# A minibinder on the sheet of a DUF3224 protein

The binder covers a β-sheet face and neighbouring loops of a DUF3224 domain-containing protein from Planctomycetia. This surface mixes exposed nonpolar side chains with acidic and basic ones. The binder has 65 residues, arranged as four strands and a helix.

Target sequence: MVVDDGPEKSGAACCEGCASKPGASSGIWSGEYRCPEGSGRRPVAFTAFLLQERDGIEAMIREANTFGDDRSPRLHATAEGRYDGATRTLQFVKSYDGTGGVSHDVGYKGTVSSDSAQILEGTWDIAGYQGTYTMKRKAVVE

Starting binder: GLRFYEEGLYVELRYERSDGRWVAYVRYPFRGRERSEYFRFRLFEDAFEFLEDFADLTLDFYRKR

A model of the two together, with the target as the first chain:
């Protein structure tokens, strides 16, 4: 949407900007994921921008490159999924975009805390190979 | 207000007197198409930090890889 430079209604855009506002899980999240204990792999930090519109979510996710090729210090992924406000369940597919030579999908699931600030017991899954993650939202979006 | 444009990313921050909020507007590429969204904050510092973090992430995606 173009930033308007004309007179804007002072009524909180309730008529003109009545498009849905970002949902409660939207924002910048910082977290880390862990592989199963027998893997010998260290936790991997990631940053995500997550946008929720109604039940749908999408995300851009950046993480340290710990398993891709040597051409990039970071791996990148996009995500699509759903947020269920009644259970506060966030569920999405993370798709690496080819950066670092990595382009597979990972299923993610977790429950957002009641203050909408964090996921403490998240899980991820690749065809039955499972691990955990946590993440915290850096800034509260209204 | 504050404006920044680079590599398809546009961000703007302004104060909306009608509701006493700092409004961060972002326009960014996502999966080959342009997306845009407004985020509202009570505090300038939160809005500014959001935009810094958003821009750093987005530019890394589409400019730096």
């Amino acid at each position: 949407m173009v930033v308007d430079d004309g007179p804007e209604k002072s009524g909180a855009a309730c008529c003109e900007g009545c498009a849905s506002k970002p949902g409660a899980s939207s924002g910048i999240w910082s977290g880390e994921y862990r592989c199963p204990e027998g893997s010998g792999r260290r936790p991997v930090a990631f940053t995500a921008f997550l946008l929720q519109e109604r039940d749908g979510i999408e995300a851009m996710i950046r993480e340290a490159n710990t398993f891709g090729d040597d051409r990039s210090p970071r791996l990148h992924a996009t995500a699509e999924g759903r947020y269920d406000g009644a259970t506060r369940t966030l569920q999405f597919v993370k798709s690496y975009d080819g950066t670092g030579g990595v382009s597979h999908d990972v299923g993610y699931k977790g429950t957002v805390s009641s203050d909408s600030a964090q996921i403490l017991e998240g899980t991820w899954d690749i065809a039955g190979y499972q691990g955990t993650y946590t993440m915290k939202r850096k800034a509260v979006v209204e | 207000g504050l404006r920044f444009y680079e590599e398809g990313l546009y961000v703007e921050l302004r104060y909306e007197r009608s509701d006493g909020r700092w409004v961060a507007y972002v326009r960014y590429p996502f999966r080959g198409r342009e997306r845009s969204e407004y985020f509202r904050f009570r505090l300038f510092e939160d809005a500014f930090e959001f935009l810094e973090d958003f821009a750093d992430l987005t530019l890394d995606f589409y400019r730096k890889r």

Every structure and binding outcome here is computed, and none comes from an assay. Each candidate makes one or more swaps in the running best, initially the starting binder.

## Strand 4 and the target's central sheet

Carrying F39V+R40K+R65W, the binder forms a far weaker predicted interaction than the running best. Binder Phe39, on strand 4, touches target Pro22, Phe49 and Val141, while the smaller valine reaches only Val141. Binder Lys40 preserves a backbone hydrogen bond to target Glu142. The terminal tryptophan settles against target Ser72 and Pro73, and the binder shifts. Lost ring packing is a plausible cause, although the three swaps cannot be separated.

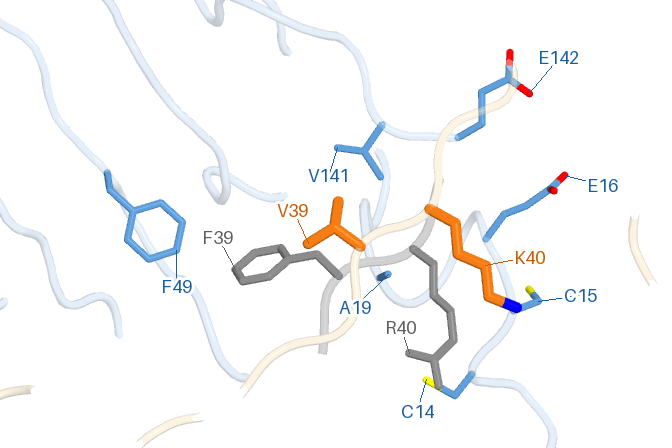
F39V+R40K near target Phe49, Val141 and Glu142, with old side chains gray, new ones orange and target residues blue. Dashes in these pictures mark polar contacts in a single prediction; the text goes by what most predictions agree on, which may be fewer bonds.

If Y25D+F30R+L57E is tested, it should come out far behind the running best. On strand 3, binder Tyr25 has no steady partner, but Phe30 covers target Glu58, Met60 and Thr78. On the helix, binder Leu57 rests against target Ala48, Phe49 and Arg62. The variant cannot be placed reliably, probably because charged groups are costly to bury where those nonpolar side chains sat.

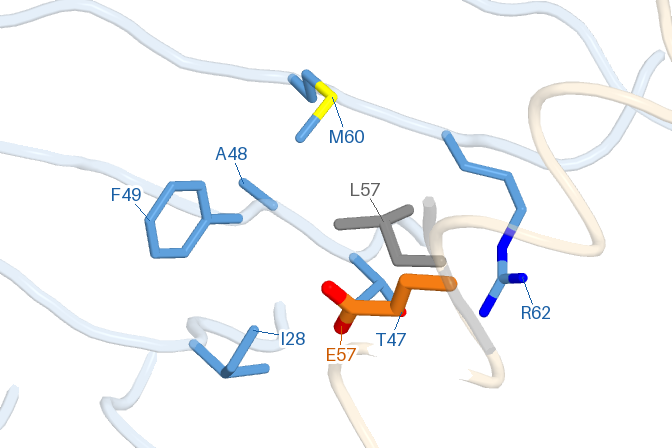
L57E overlaid on the earlier pose, near target Ala48, Phe49 and Arg62.

The E16D+S36A+Y38T+E45D variant is thought to leave this binder far less able to bind the target. Binder Tyr38 only grazes target Pro22, and the other positions, on strand 2, strand 4 and the helix, make no lasting contact. Yet no dependable complex emerges, which the contacts do not explain.

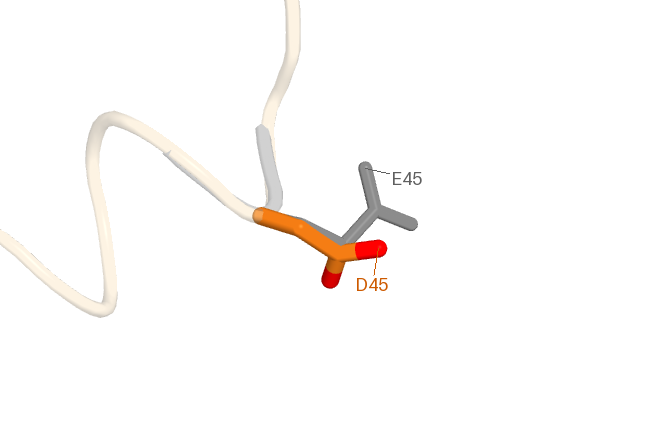
E45D overlaid on the earlier pose, with no target residue close enough to draw.

With R27D+L57Y+R65Q, the modelled interaction is far weaker than that of the running best. Binder Arg27 and Arg65 have little or no contact to lose, whereas Leu57 lies against the target's sheet. A bulky tyrosine may not fit there, but the variant's placement is too uncertain to confirm this.

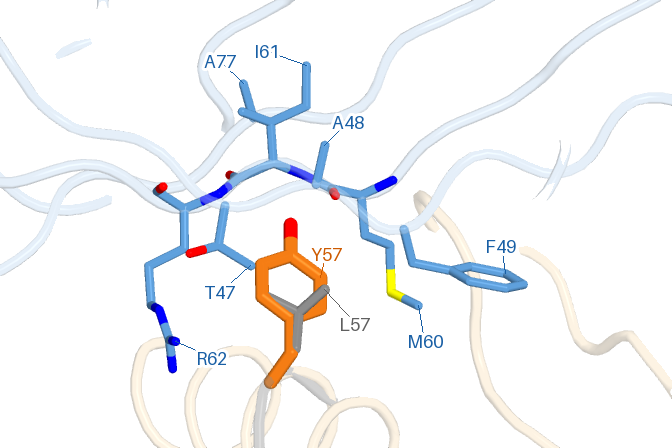
L57Y overlaid on the earlier pose, near target Phe49, Met60 and Arg62.

## The binder's helix and neighbouring strands

If F48L is tested, it should come out ahead of the running best. Neither phenylalanine nor leucine at this helix position steadily touches the target, so any benefit is presumably indirect, perhaps through the binder's own packing. The swap is carried forward.

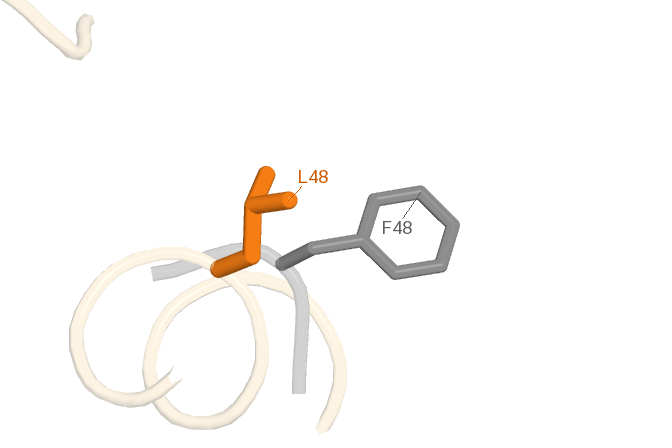
F48L, with no target residue close enough to draw.

The F4R+Y28Q+S36V+D60L variant is expected to be far less able to bind. Binder Phe4 and Ser36 lack steady partners, but Tyr28 lies on target Phe49 and Met60. Binder Asp60 forms salt bridges with target Arg62 and Arg74 and a hydrogen bond with His76, none of which a leucine side chain can make. Losing these along with the aromatic ring could explain why no convincing bound arrangement appears.

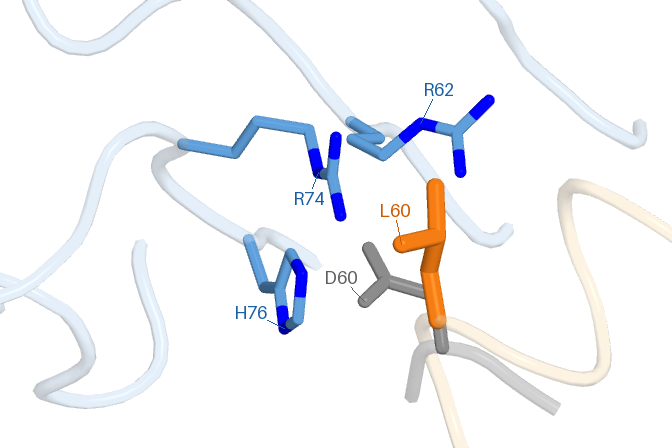
D60L overlaid on the earlier pose, beside target Arg62, Arg74 and His76.

Carrying F4W, the binder forms a predicted interaction that roughly matches that of the running best. This strand 1 position makes no steady target contact with either ring, and Phe4 stays.

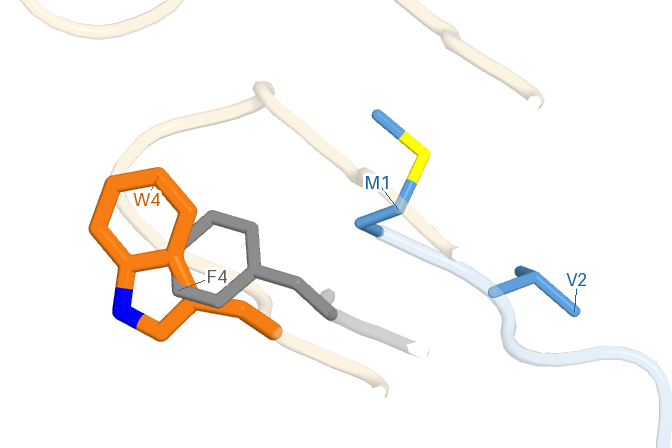
F4W near target Met1 and Val2.

If F30K+F41Y+F54V is tested, it should fall behind the running best. Binder Lys30 gains a salt bridge to target Glu58 but gives up the ring's contacts with Ala59, Met60 and Thr78. Binder Tyr41 trades target Val140 and Val141 for Ala139, while binder Val54 retains target Phe49 and adds Ile28. Binder Tyr28 also leaves target Phe49 and Met60. New charge pairing apparently does not repay the lost nonpolar coverage.

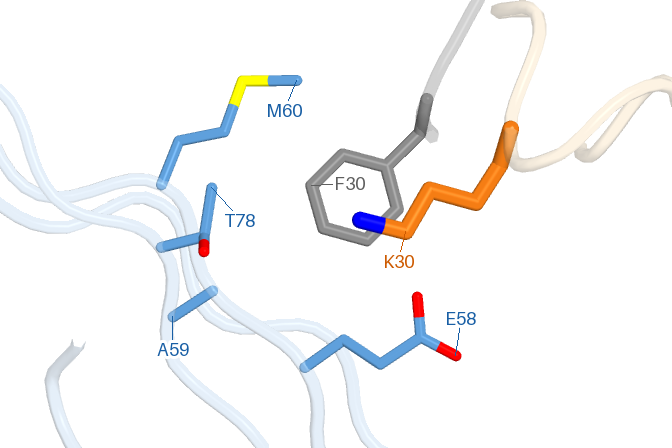
F30K beside target Glu58, Ala59, Met60 and Thr78.

## The flanks of the target's sheet

The R14Y+E37L+F61M variant is thought to leave the binder better able to bind. Binder Glu37, on strand 4, sits near target Glu53, and leucine removes that like-charge pairing while still touching target Leu51. On the helix, binder Met61 keeps target Met60 and His76 but releases Ile61 and Ala77. Binder position 14 stays out of contact, while binder Arg31 adds a hydrogen bond to the backbone of target Thr78. Relief of repulsion is a reasonable explanation, though no swap is isolated. All three enter the running best.

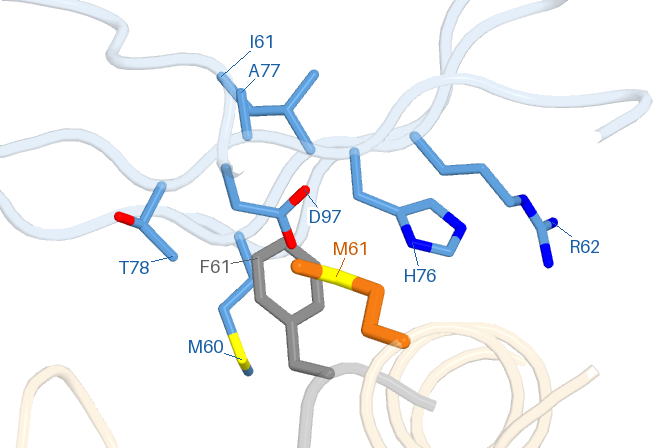
F61M near target Met60, Ile61, His76 and Ala77.

Carrying R35N+F39W+D56E, the binder forms a far weaker computed interaction than the running best. The short, neutral Asn35 on strand 4 loses arginine's salt bridges to target Glu53 and Glu58. Binder Trp39 still meets target Pro22 and Phe49, and binder Glu56 preserves the bridge to target Arg62, but the binder shifts. Lost charge pairing, the larger ring or both may be responsible.

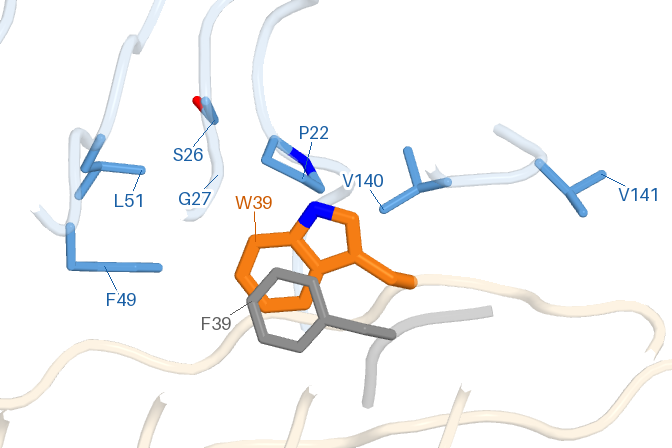
F39W near target Pro22, Phe49, Val140 and Val141.

If R65H is tested, it should come out about level with the running best. The binder's terminal arginine has no steady partner, and histidine merely brushes target His76 and Thr99. The swap is not kept.

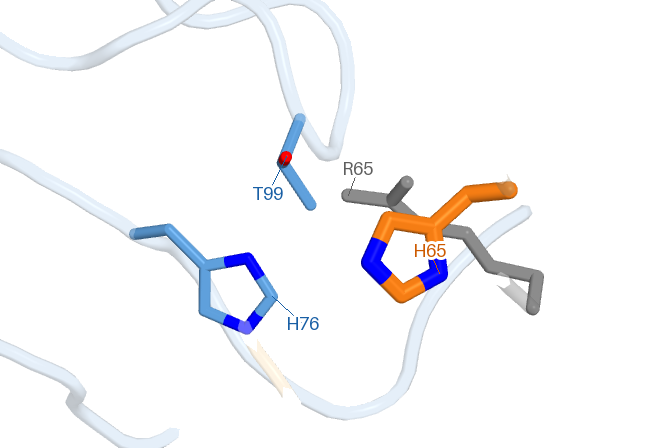
R65H near target His76 and Thr99, with the old binder overlaid on the new pose.

The L57D variant is predicted to be far less able to bind. Binder Leu57 nestles among target Ala48, Phe49, Met60 and Arg62, and with aspartate there is no reliable docking. This swap isolates the position. Together with the glutamate and tyrosine candidates, it suggests a need for a medium-sized nonpolar side chain, despite the nearby positive charge.

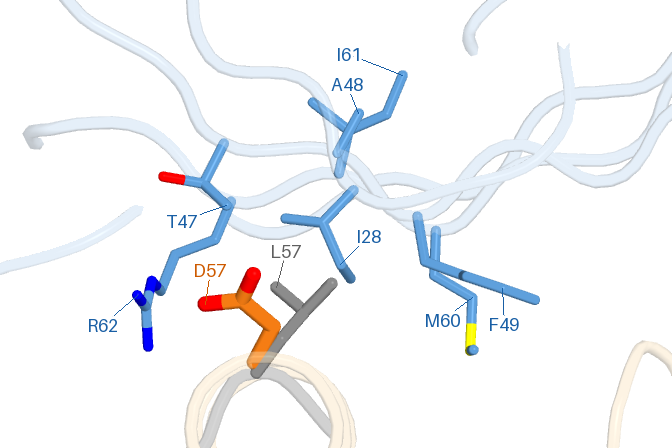
L57D overlaid on the earlier pose, among target Ala48, Phe49, Met60 and Arg62.

## The target's loops and the binder's edge

With E16D+Y38E+T58L+K64S, the predicted interaction is stronger than that of the running best. Where binder Tyr38 only skimmed target Pro22, Glu38 touches target Ala19 and forms a backbone-to-backbone hydrogen bond with Ser20. That bond does not use the charge, so it may reflect a closer fit of strand 4 to the loop. Binder Leu58 offers target Met60 a more nonpolar partner than threonine, and binder Ser64 gains a hydrogen bond to target His76. Binder Asp16 makes no steady contact. The four swaps are carried forward and share the credit.

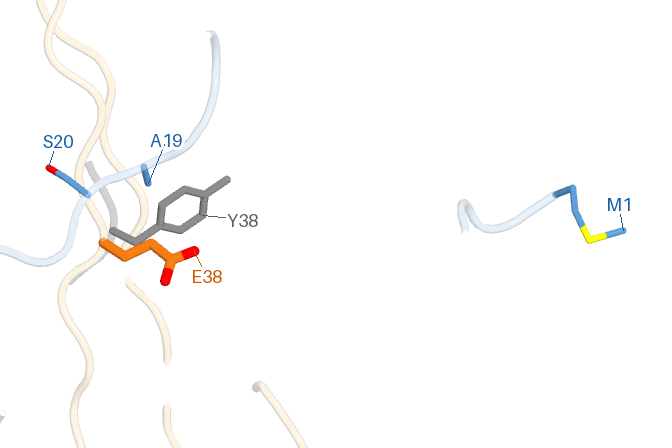
Y38E beside target Ala19 and Ser20.

If Y25F+V26I+F41Y is tested, it should trail the running best. Binder Phe25 keeps target Ala19, and binder Ile26 gains target Phe49. However, binder Tyr41 exchanges target Val140 for Ala139, and binder Arg31 loses its bond to the backbone of target Thr78. Both candidates containing F41Y fall behind, so a hydroxyl may suit this nonpolar stretch poorly, but neither tests it alone.

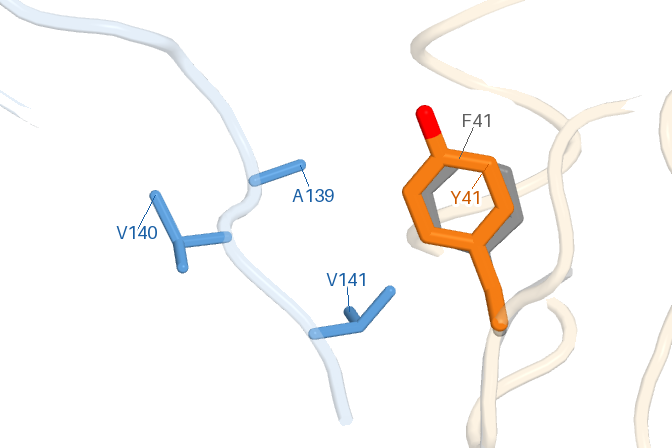
F41Y beside target Ala139, Val140 and Val141.

The Y15F variant is thought to leave the binder about as able to bind as before. This strand 2 position has no steady target contact with or without its hydroxyl, and Tyr15 stays.

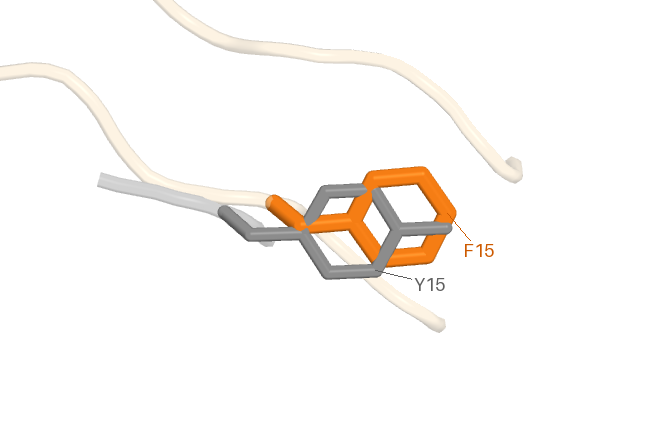
Y15F, with no target residue close enough to draw.

Carrying L37M+F39L+M61Y+S64D, the binder forms a far weaker modelled interaction than the running best. Binder Leu39 loses the ring's contacts with target Ser26 and Phe49, although binder Met37 touches both. Binder Tyr61 adds a hydrogen bond to target Asp97, and binder Asp64 keeps one to target His76. Meanwhile, binder Ser36 loses its backbone bond to target Ser20. A looser hold on this loop may outweigh the gains.

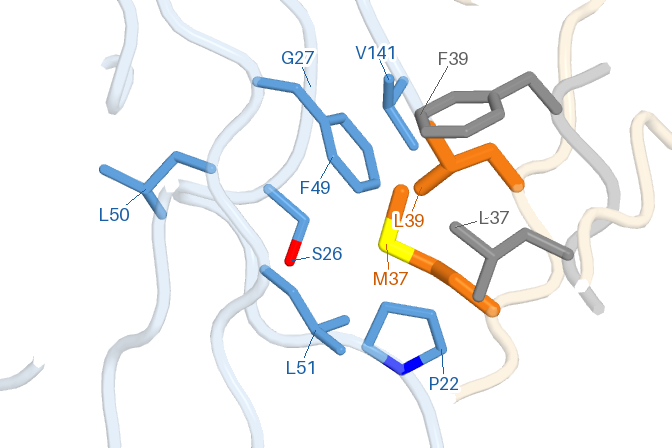
L37M+F39L near target Pro22, Ser26, Phe49 and Leu51.

## The whole interface

The overall best carries R14Y+E16D+E37L+Y38E+F48L+T58L+F61M+K64S. It is predicted to bind far better than the starting binder, with a confidently modelled interface.

Final binder: GLRFYEEGLYVELYYDRSDGRWVAYVRYPFRGRERSLEFRFRLFEDALEFLEDFADLLLDMYRSR

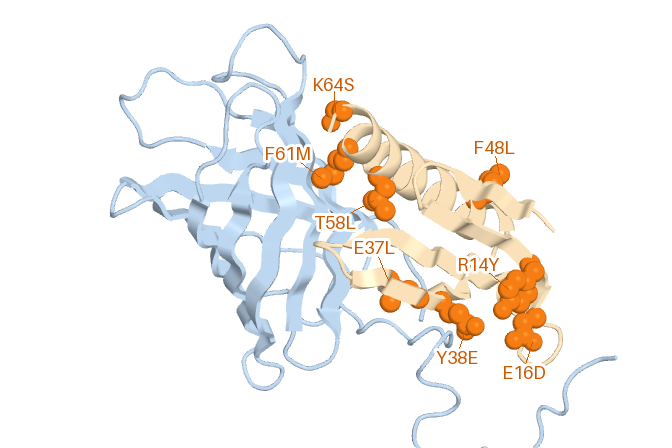
The final complex, with the target pale blue, the binder pale orange and changed side chains as orange spheres.

The predictions favor nonpolar coverage of target Phe49 and Met60, supplied by binder Tyr28, Phe30, Leu37, Phe39, Phe50, Phe54, Leu57, Leu58 and Met61. The evidence is clearest for leucine at 57. Support for phenylalanine at 30 and 39, and at 41 against the target's tail, comes from combined swaps.

Around this centre, they favor complementary polar groups. Binder Arg31, Arg33 and Arg35 face the acidic patch of target Glu58 and Glu80, while binder Asp53, Asp56 and Asp60 face the basic side formed by target Lys138, Arg62 and Arg74. The binder's backbone at 36 and 38 bonds to target Ser20, and binder Ser64 bonds to target His76.

The predictions argue against charge at binder positions 30 and 57, resizing the ring at 39 and removing the salt bridges at 35 and 60. More tentatively, they disfavor an acid at 37 and a hydroxyl at 41.